User: What surface does this binder cover on its target, an RNA polymerase sigma-70 factor from Carboxylicivirga?

Target: MRPSSNEQKLFNDLKSSDKRAFDSLFKLYYTPLCRFALTIIRSESMAEEAVQDTFVHLWEKRTKITQATNVKSYLFKSVYNQCLWLIKKNKTQRFYENKYALEAPTELSDEEQQNWEAFKTYIQSAVSNLPDKCRQIFLLRRYEGLTNTEIAEYLNLSIKTVDNQLSIAIHKLKKELHPHIKNLIIVIFIGNL

Starting binder: MTERERLERQLEELKENLEILYEIATSDDDDDETSLEAWFDVAPLAVRIVSIMARLAEVEEDE

A model of the two together, with the target as the first chain:
């Protein structure tokens, strides 16, 4: 993701509290950010909320953003983080309704479901290959939705131990999954040539 | 809009979003939980893209 020099200039002007630069960035990025968020959330209202909240936070934090920051990367990562936050917020509310969702992404066609089931086998294998402590903490964090503090209390561990074990799990999973994801990306961008 | 044209538009949009997710997933912070979540979101998106590519190949052969 590489912005034009004009877009980077707008971002620099925004950091100097230029409201017209903010409005220009909003107009330029609103639609592509909503399309991206919709891929993640699959709810138009929540996707728009994520993008709107991202721009509110952008304005509030505008003077604190480092000058070297790539504007496209910043905006898309910020929207992605907001999407993750909204998804987690909805799970927390459903927990109070005595409902708990531990699932892979849904709303796939029958063909997409078959391809997802094949990839799910790679994910399940990678998770099962984690050392027992790493796996337990990862599952509590990722599928039970516990915070690191809650995991530490539940398992009677220090927060530092939970952080370390989660970092180990993340590192091992990314290494094991990387070849499979890389191969899919290569097929997508080269194999339809 | 024909089915072929609709699928082509959808494919290009999803490929663009896959590039974005892949860049988030491969950020320099290997221990970043956000980058791991992005890795998990890349897979279903990639599966969806491959399925659309296969459907497009079938439509093109029938024409």
């Amino acid at each position: 993701m590489r912005p034009s020099s004009n877009e980077q200039k707008l971002f620099n002007d925004l950091k100097s509290s230029d409201k017209r630069a903010f409005d220009s960035l909003f107009k330029l990025y609103y639609t592509p950010l909503c399309r991206f968020a919709l891929t993640i959330i699959r709810s138009e209202s929540m996707a728009e909320e994520a993008v709107q909240d991202t721009f509110v936070h952008l304005w509030e934090k505008r003077t604190k953003i480092t000058q070297a920051t790539n504007v496209k990367s910043y905006l898309f990562k910020s929207v992605y983080n907001q999407c993750l936050w909204l998804i987690k917020k909805n799970k927390t509310q459903r927990f109070y309704e005595n409902k708990y969702a531990l699932e892979a992404p849904t709303e796939l066609s029958d063909e997409e479901q078959q391809n997802w089931e094949a990839f799910k086998t790679y994910i399940q294998s990678a998770v099962s290959n984690l050392p027992d402590k790493c796996r337990q903490i990862f599952l509590l964090r990722r599928y039970e939705g516990l915070t690191n503090t809650e995991i530490a209390e539940y398992l009677n561990l220090s927060i530092k131990t939970v952080d370390n074990q989660l970092s180990i799990a993340i590192h091992k999973l990314k290494k094991e999954l990387h070849p499979h994801i890389k191969n899919l990306i290569i097929v997508i961008f080269i194999g339809n040539l | 809009m024909t089915e072929r044209e609709r699928l082509e538009r959808q494919l290009e949009e999803l490929k663009e979003n896959l590039e974005i997710l892949y860049e988030i997933a491969t950020s320099d912070d290997d221990d970043d939980e956000t980058s791991l979540e992005a890795w998990f979101d890349v897979a279903p998106l990639a599966v969806r893209i491959v399925s659309i590519m296969a459907r497009l190949a079938e439509v093109e052969e029938d024409e």

Reply: It covers a broad, mostly helical surface. The binder's first helix lies against the target's Phe36, Tyr80, Ile188 and Phe189, while its second runs past Tyr80, Arg142, Lys174 and Trp116. All structures and outcomes here are computed, not measured, with each sequence change judged by how well the modelled chains fit together.

User: What happens in a trial with leucine in place of the binder's Ile24, phenylalanine in place of Leu36 and lysine in place of Arg48?

Reply: The set is predicted to be neutral, so the starting design remains the incumbent, the best so far. Leu24 keeps the target's Lys77 and Tyr80, and the binder's Phe36 trades the target's Leu173 for Arg142. Lys48 no longer sits close to the target's like-charged Arg42, with no net benefit.

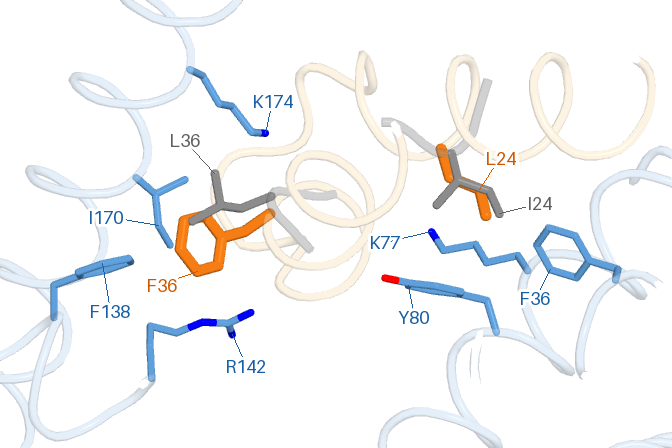
Phenylalanine in place of Leu36 and leucine in place of Ile24 near the target's Phe138 and Tyr80, with old side chains gray, new ones orange and target residues blue. These views use one predicted model apiece and draw its polar contacts as dashes; the text follows the consensus of the predictions, so the two can differ.

User: Alanine in place of Tyr22 and glutamate in place of Asp41?

Reply: Predicted affinity decreases sharply. Tyr22 rests on the target's Ile185, and Asp41 hydrogen-bonds to its Tyr80. Removing the ring or lengthening the acid could each hurt, but the mutant cannot be placed reliably enough to tell.

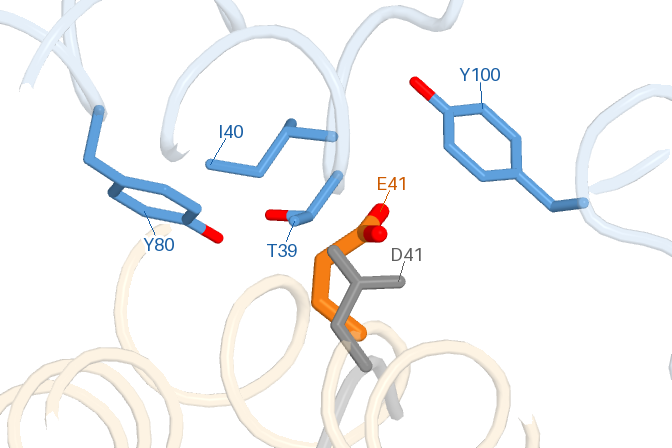
Glutamate in place of Asp41, with the target's Thr39, Ile40 and Tyr80.

User: Histidine in place of Leu18, glutamate in place of Ala25 and asparagine in place of Glu37?

Reply: These are predicted to be severely damaging, leaving no trustworthy binding geometry. Leu18 normally meets the target's Ile188 and Phe189, Ala25 grazes Lys174, and Glu37 forms a salt bridge with Arg142. Lost hydrophobic packing and charge pairing are plausible causes.

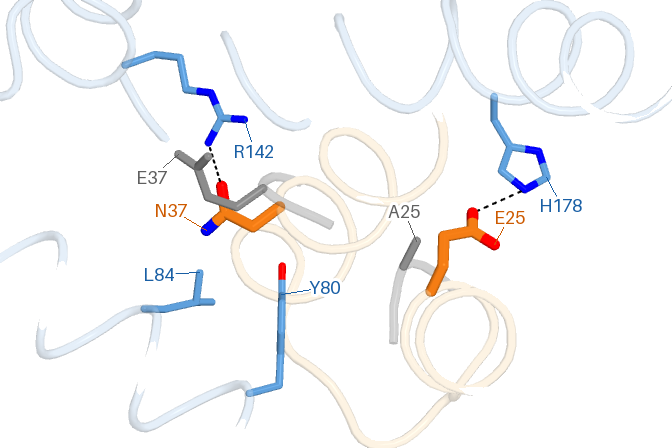
Asparagine in place of Glu37 and glutamate in place of Ala25, with the target's Tyr80, Arg142 and His178.

User: Glycine in place of Asp29, alanine in place of Val47 and valine in place of Ser51?

Reply: The combination is predicted to be advantageous and becomes the incumbent. Val51 presses against the target's Glu112, which serine only brushed, while the smaller Ala47 draws back from it. Gly29 gives up a faint contact with the target's Lys174. Shifting bulk along the helix may improve the fit, though no mutation is isolated.

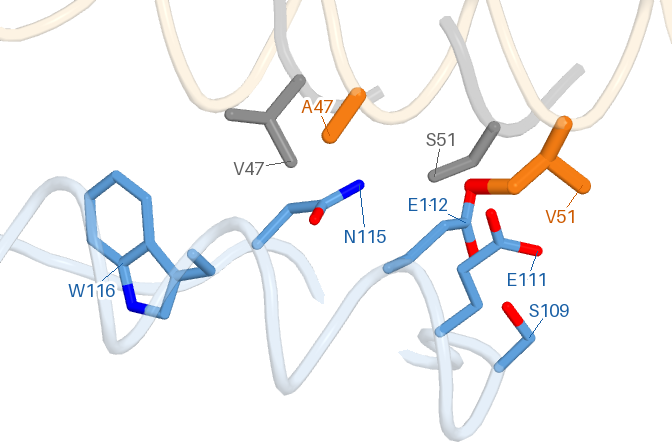
Valine in place of Ser51 and alanine in place of Val47, with the target's Glu111, Glu112 and Asn115.

User: Tyrosine in place of Ala38, aspartate in place of Phe40 and phenylalanine in place of Pro44?

Reply: This is strongly disfavored by the calculation, and the binder's placement becomes uncertain. In the incumbent, Ala38 lies against the target's Tyr80, Pro44 against Trp116, and Phe40 among Ile123, Phe138 and Leu177. A charge in that greasy site is probably costly, and a ring at 38 may not fit.

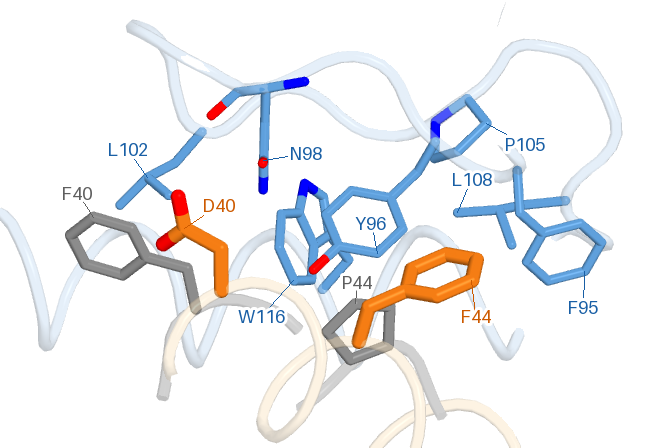
Aspartate in place of Phe40 and phenylalanine in place of Pro44, with the target's Pro105, Leu108 and Trp116.

User: Methionine in place of Trp39 and glycine in place of Ala43?

Reply: The pair is expected to enhance affinity and is carried forward. Methionine keeps tryptophan's partners on the target, Lys174, His178 and Ile181, while Gly43 has less contact with Phe119 than alanine did. The binder's Asp32 gains a salt bridge to Lys174. Slimmer side chains may let the helix settle better.

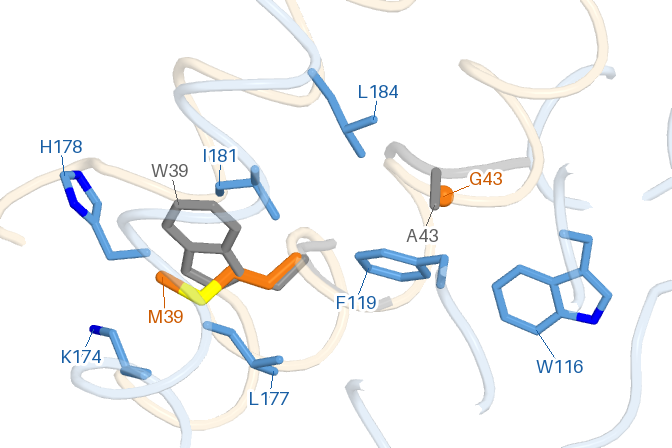
Methionine in place of Trp39 and glycine in place of Ala43, with the target's Phe119, Lys174, His178 and Ile181.

User: Isoleucine in place of Leu18, valine in place of Gly29 and proline in place of Glu33?

Reply: They are predicted to be tolerated, and the incumbent stays. Ile18 keeps the target's Ile185 and Phe189 but loses Ile188. Pro33 forfeits the salt bridge to the target's Arg141, while Val29's backbone hydrogen-bonds to Lys174. Gains and losses may cancel.

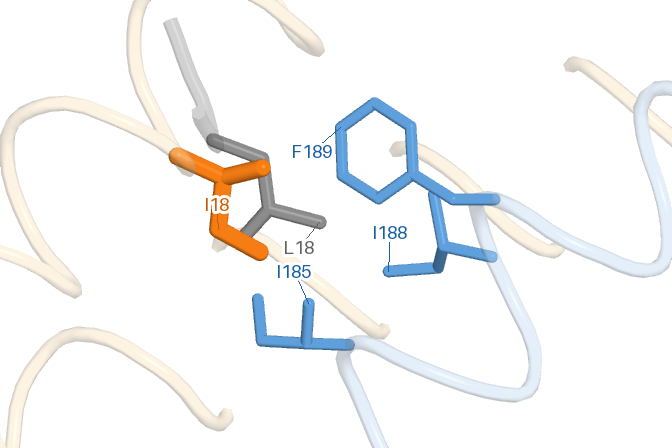
Isoleucine in place of Leu18, with the target's Ile185, Ile188 and Phe189.

User: Glutamate in place of Asp32, tyrosine in place of Pro44 and leucine in place of Val50?

Reply: Predicted affinity increases, making this the incumbent. Tyr44 keeps the target's Trp116 and exchanges Pro105 for Leu108. Leu50 packs against the target's Ile188, which valine scarcely reached, and Glu32 preserves the bridge to Lys174. Fuller hydrophobic contact, or relief from a mid-helix proline, could explain the gain.

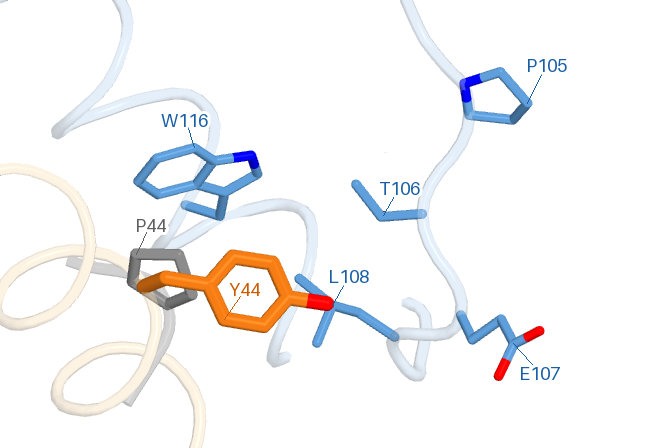
Tyrosine in place of Pro44, with the target's Pro105, Leu108 and Trp116.

User: Aspartate in place of Glu37, isoleucine in place of Phe40 and methionine in place of Asp41?

Reply: This trial is predicted to be deleterious. Asp37 still pairs with the target's Arg142 but loses Tyr80 and Leu84. The binder's Ile40 keeps the target's Ile123 but not Leu177, and Met41 swaps the Tyr80 hydrogen bond for contact with Pro105. Keeping the salt bridge appears insufficient.

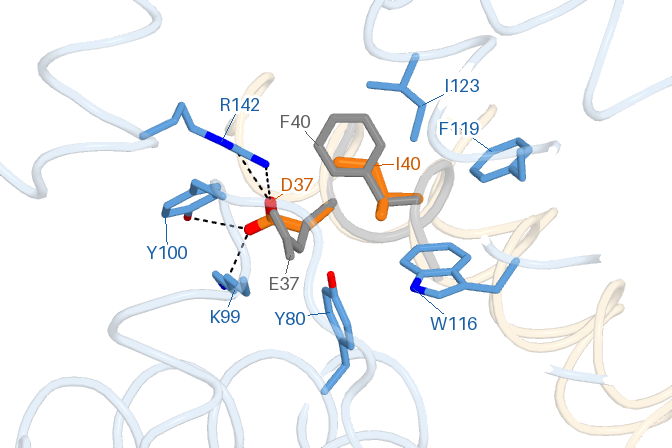
Isoleucine in place of Phe40 and aspartate in place of Glu37, with the target's Tyr80, Ile123 and Arg142.

User: Leucine in place of Lys15, histidine in place of Leu18 and methionine in place of Asp41?

Reply: Together they are expected to reduce affinity. Leu15 and His18 both lose the target's Phe189, and Leu15 only skims Ile188. Met41 finds the target's Thr39, Ile40 and Pro105, but this packing may be a poor substitute for aspartate's hydrogen bond to Tyr80.

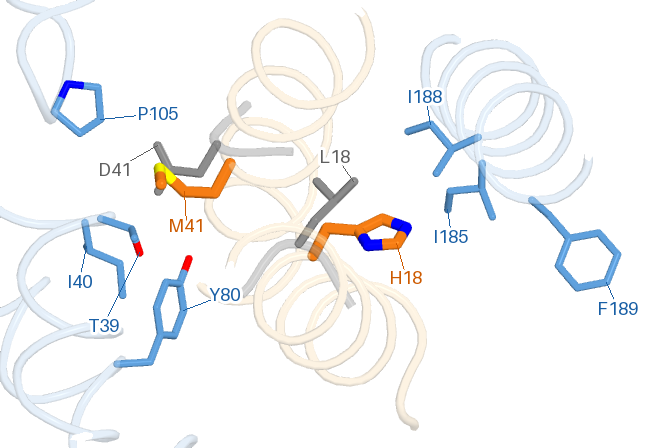
Methionine in place of Asp41 and histidine in place of Leu18, with the target's Ile40, Tyr80 and Phe189.

User: Isoleucine in place of Leu18, aspartate in place of Ser27 and valine in place of Thr34?

Reply: Predicted affinity is about unchanged, so none is kept. Ile18 again holds the target's Ile185 and Phe189, and Asp27 turns a glancing contact with Lys77 into a salt bridge. Val34 gives up the hydrogen bond to the target's Asn81 but adds packing on Leu84, perhaps an even exchange.

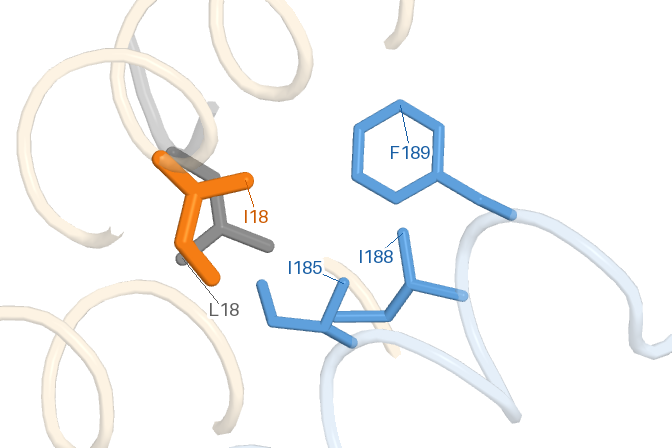
Isoleucine in place of Leu18, beside the target's Ile185, Ile188 and Phe189.

User: Tyrosine in place of Met39 and tyrosine in place of Ile49?

Reply: The calculation disfavors the pair. Tyr39 keeps methionine's partners and adds a hydrogen bond to the target's His178, while Tyr49 stays on Ile188, so the local contacts don't explain the loss. The rings may displace the binder, since its Tyr44 loses the target's Leu108.

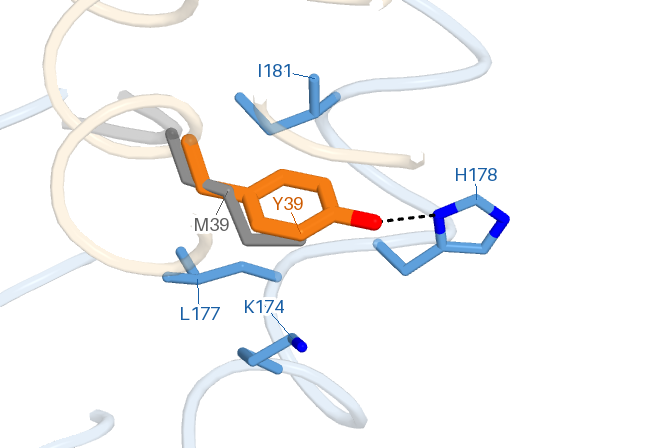
Tyrosine in place of Met39, with the target's Lys174, His178 and Ile181.

User: Valine in place of Glu37 and asparagine in place of Tyr44?

Reply: These are predicted to be damaging. Val37 still touches the target's Leu84 but cannot pair with Arg142, and it loses packing on Tyr80. Asn44 keeps the target's Trp116 but falls short of Leu108. Either loss could be responsible.

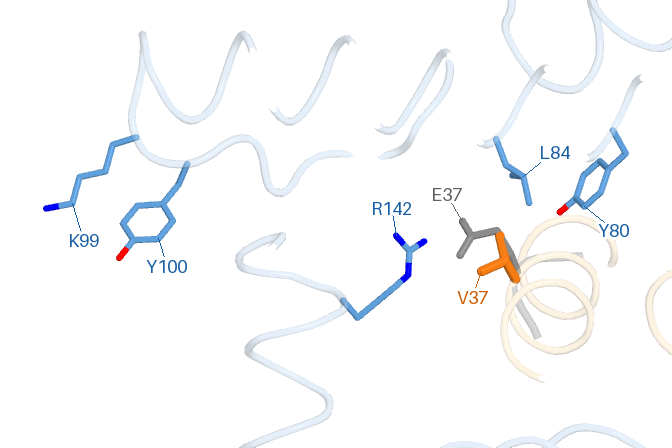
Valine in place of Glu37, with the target's Tyr80, Leu84 and Arg142.

User: Valine in place of Thr34, glutamine in place of Ser35 and phenylalanine in place of Tyr44?

Reply: The trio is predicted to be neutral, and the incumbent stands. Val34 again trades the target's Asn81 for Leu84, and Gln35 adds a hydrogen bond to Lys174. Phe44 retains the target's Leu108 and Trp116, suggesting that tyrosine's hydroxyl is dispensable. It also suggests that the earlier large loss involving Phe44 came from the accompanying mutations.

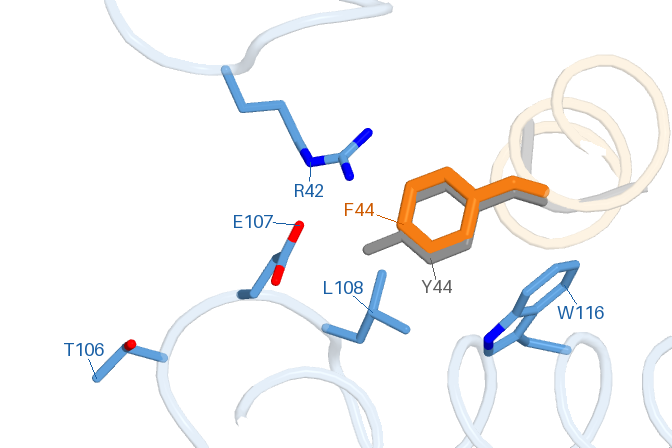
Phenylalanine in place of Tyr44, with the target's Arg42, Leu108 and Trp116.

User: Isoleucine in place of Glu16 and isoleucine in place of Leu50?

Reply: Both together are predicted to be tolerated, without displacing the incumbent. Position 16 has no lasting target contact either way, and Ile50 covers the target's Ile188 as leucine does, so either aliphatic shape seems to serve.

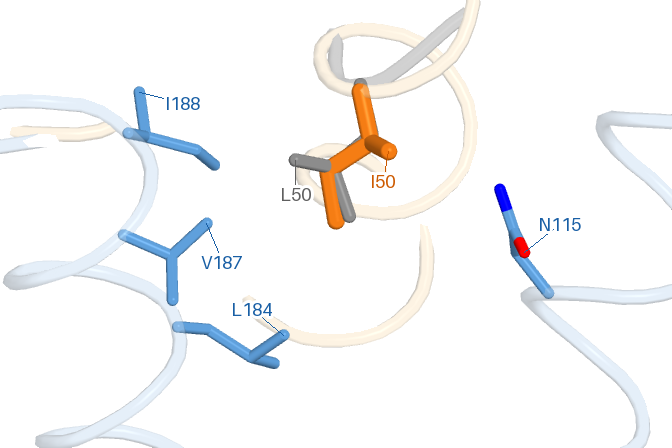
Isoleucine in place of Leu50, with the target's Leu184, Val187 and Ile188.

User: Leucine in place of Ile20, glutamine in place of Tyr22 and valine in place of Glu37?

Reply: Predicted affinity decreases. Leu20 keeps the target's Phe36 and Phe76 and adds Met1, so suspicion falls elsewhere. Gln22 loses the target's Ile181, and Val37, although it reaches Tyr100, again lacks the bridge to Arg142.

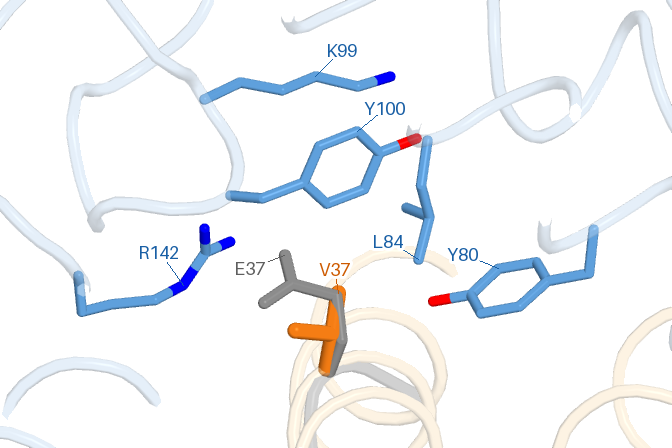
Valine in place of Glu37, with the target's Leu84, Tyr100 and Arg142.

User: Histidine in place of Phe40, tyrosine in place of Leu45 and lysine in place of Leu50?

Reply: The set is predicted to be deleterious. His40 leaves the target's Ile123, Arg142 and Leu177 for Trp116. Tyr45 has little of leucine's contact with the target's Thr39, and Lys50 abandons Ile188. These more polar side chains seem ill suited to sites that nonpolar ones filled.

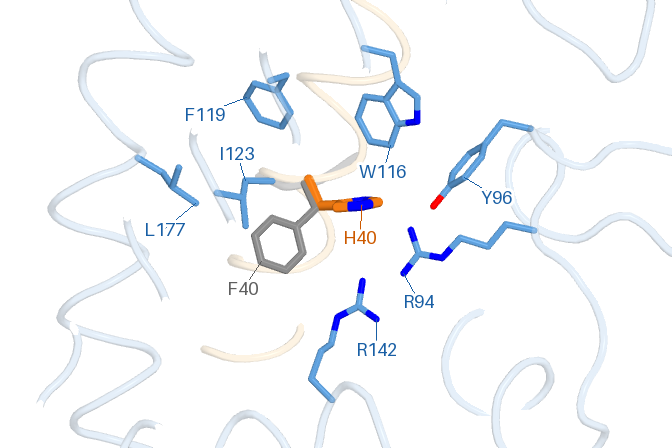
Histidine in place of Phe40, with the target's Trp116, Ile123 and Leu177.

User: Glutamine in place of Tyr22, tryptophan in place of Glu23 and glutamine in place of Glu33?

Reply: This is expected to reduce affinity. Trp23 spreads over the target's Met1, Ser73 and Lys77, where glutamate hardly made contact, but Gln22 loses Ile181 and Gln33 loses the bridge to Arg141. Since that bridge was expendable in the Pro33 trial, the missing ring at 22 is the likelier culprit.

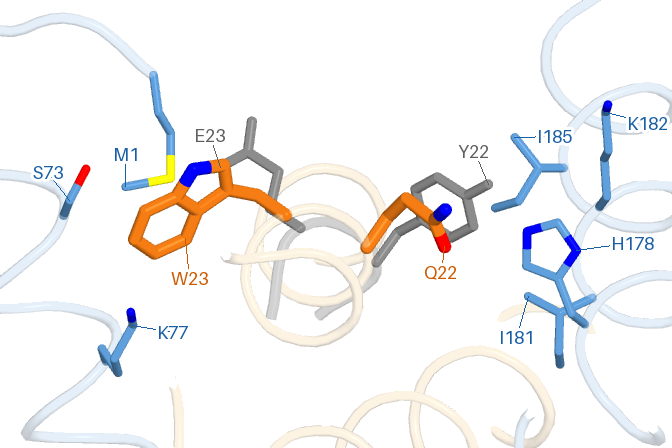
Glutamine in place of Tyr22 and tryptophan in place of Glu23, with the target's Lys77, Ile181 and Ile185.

User: Which design is best overall, and what does this target want from a binder?

Reply: The best carries Gly29, Glu32, Met39, Gly43, Tyr44, Ala47, Leu50 and Val51. The calculation favors it far above the start and models its interface confidently.

Final binder: MTERERLERQLEELKENLEILYEIATSDGDDEETSLEAMFDVGYLAARILVIMARLAEVEEDE

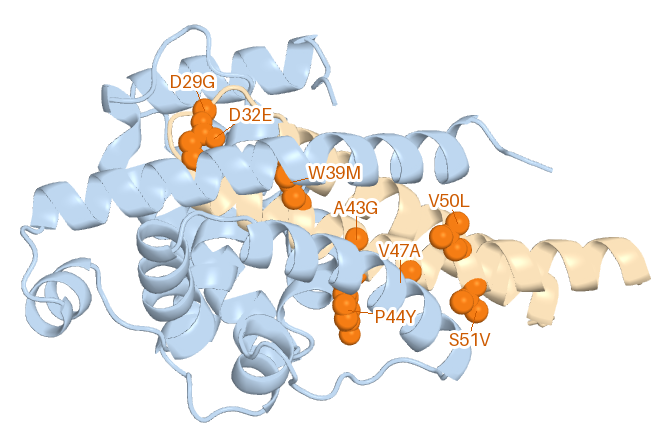
The final complex, with the target pale blue, the binder pale orange and side chains that differ from the start as orange spheres.

Mutations came in groups, so preferences at single positions are inferences. The predictions favor keeping the binder's Glu37, which bridges to the target's Arg142, and Asp41, which hydrogen-bonds to the target's Tyr80. They also favor the binder's Phe40 against the target's Ile123 and Leu177, and its Tyr22 against Ile181 and Ile185. Every trial replacing one of these fares worse.

Around them, the predictions favor leucine or isoleucine at binder positions 18 and 50, facing the target's hydrophobic Ile185, Ile188 and Phe189 patch. Position 44 suits an aromatic ring against the target's Leu108 and Trp116, and position 39 suits flexible methionine. Small residues at 43 and 47 and valine at 51 accompany gains, while 16 and 34 appear permissive. The calculation argues against polar replacements at 18, 22, 40 and 50, and against adding rings at 39 and 49 together, even when that brings a new hydrogen bond.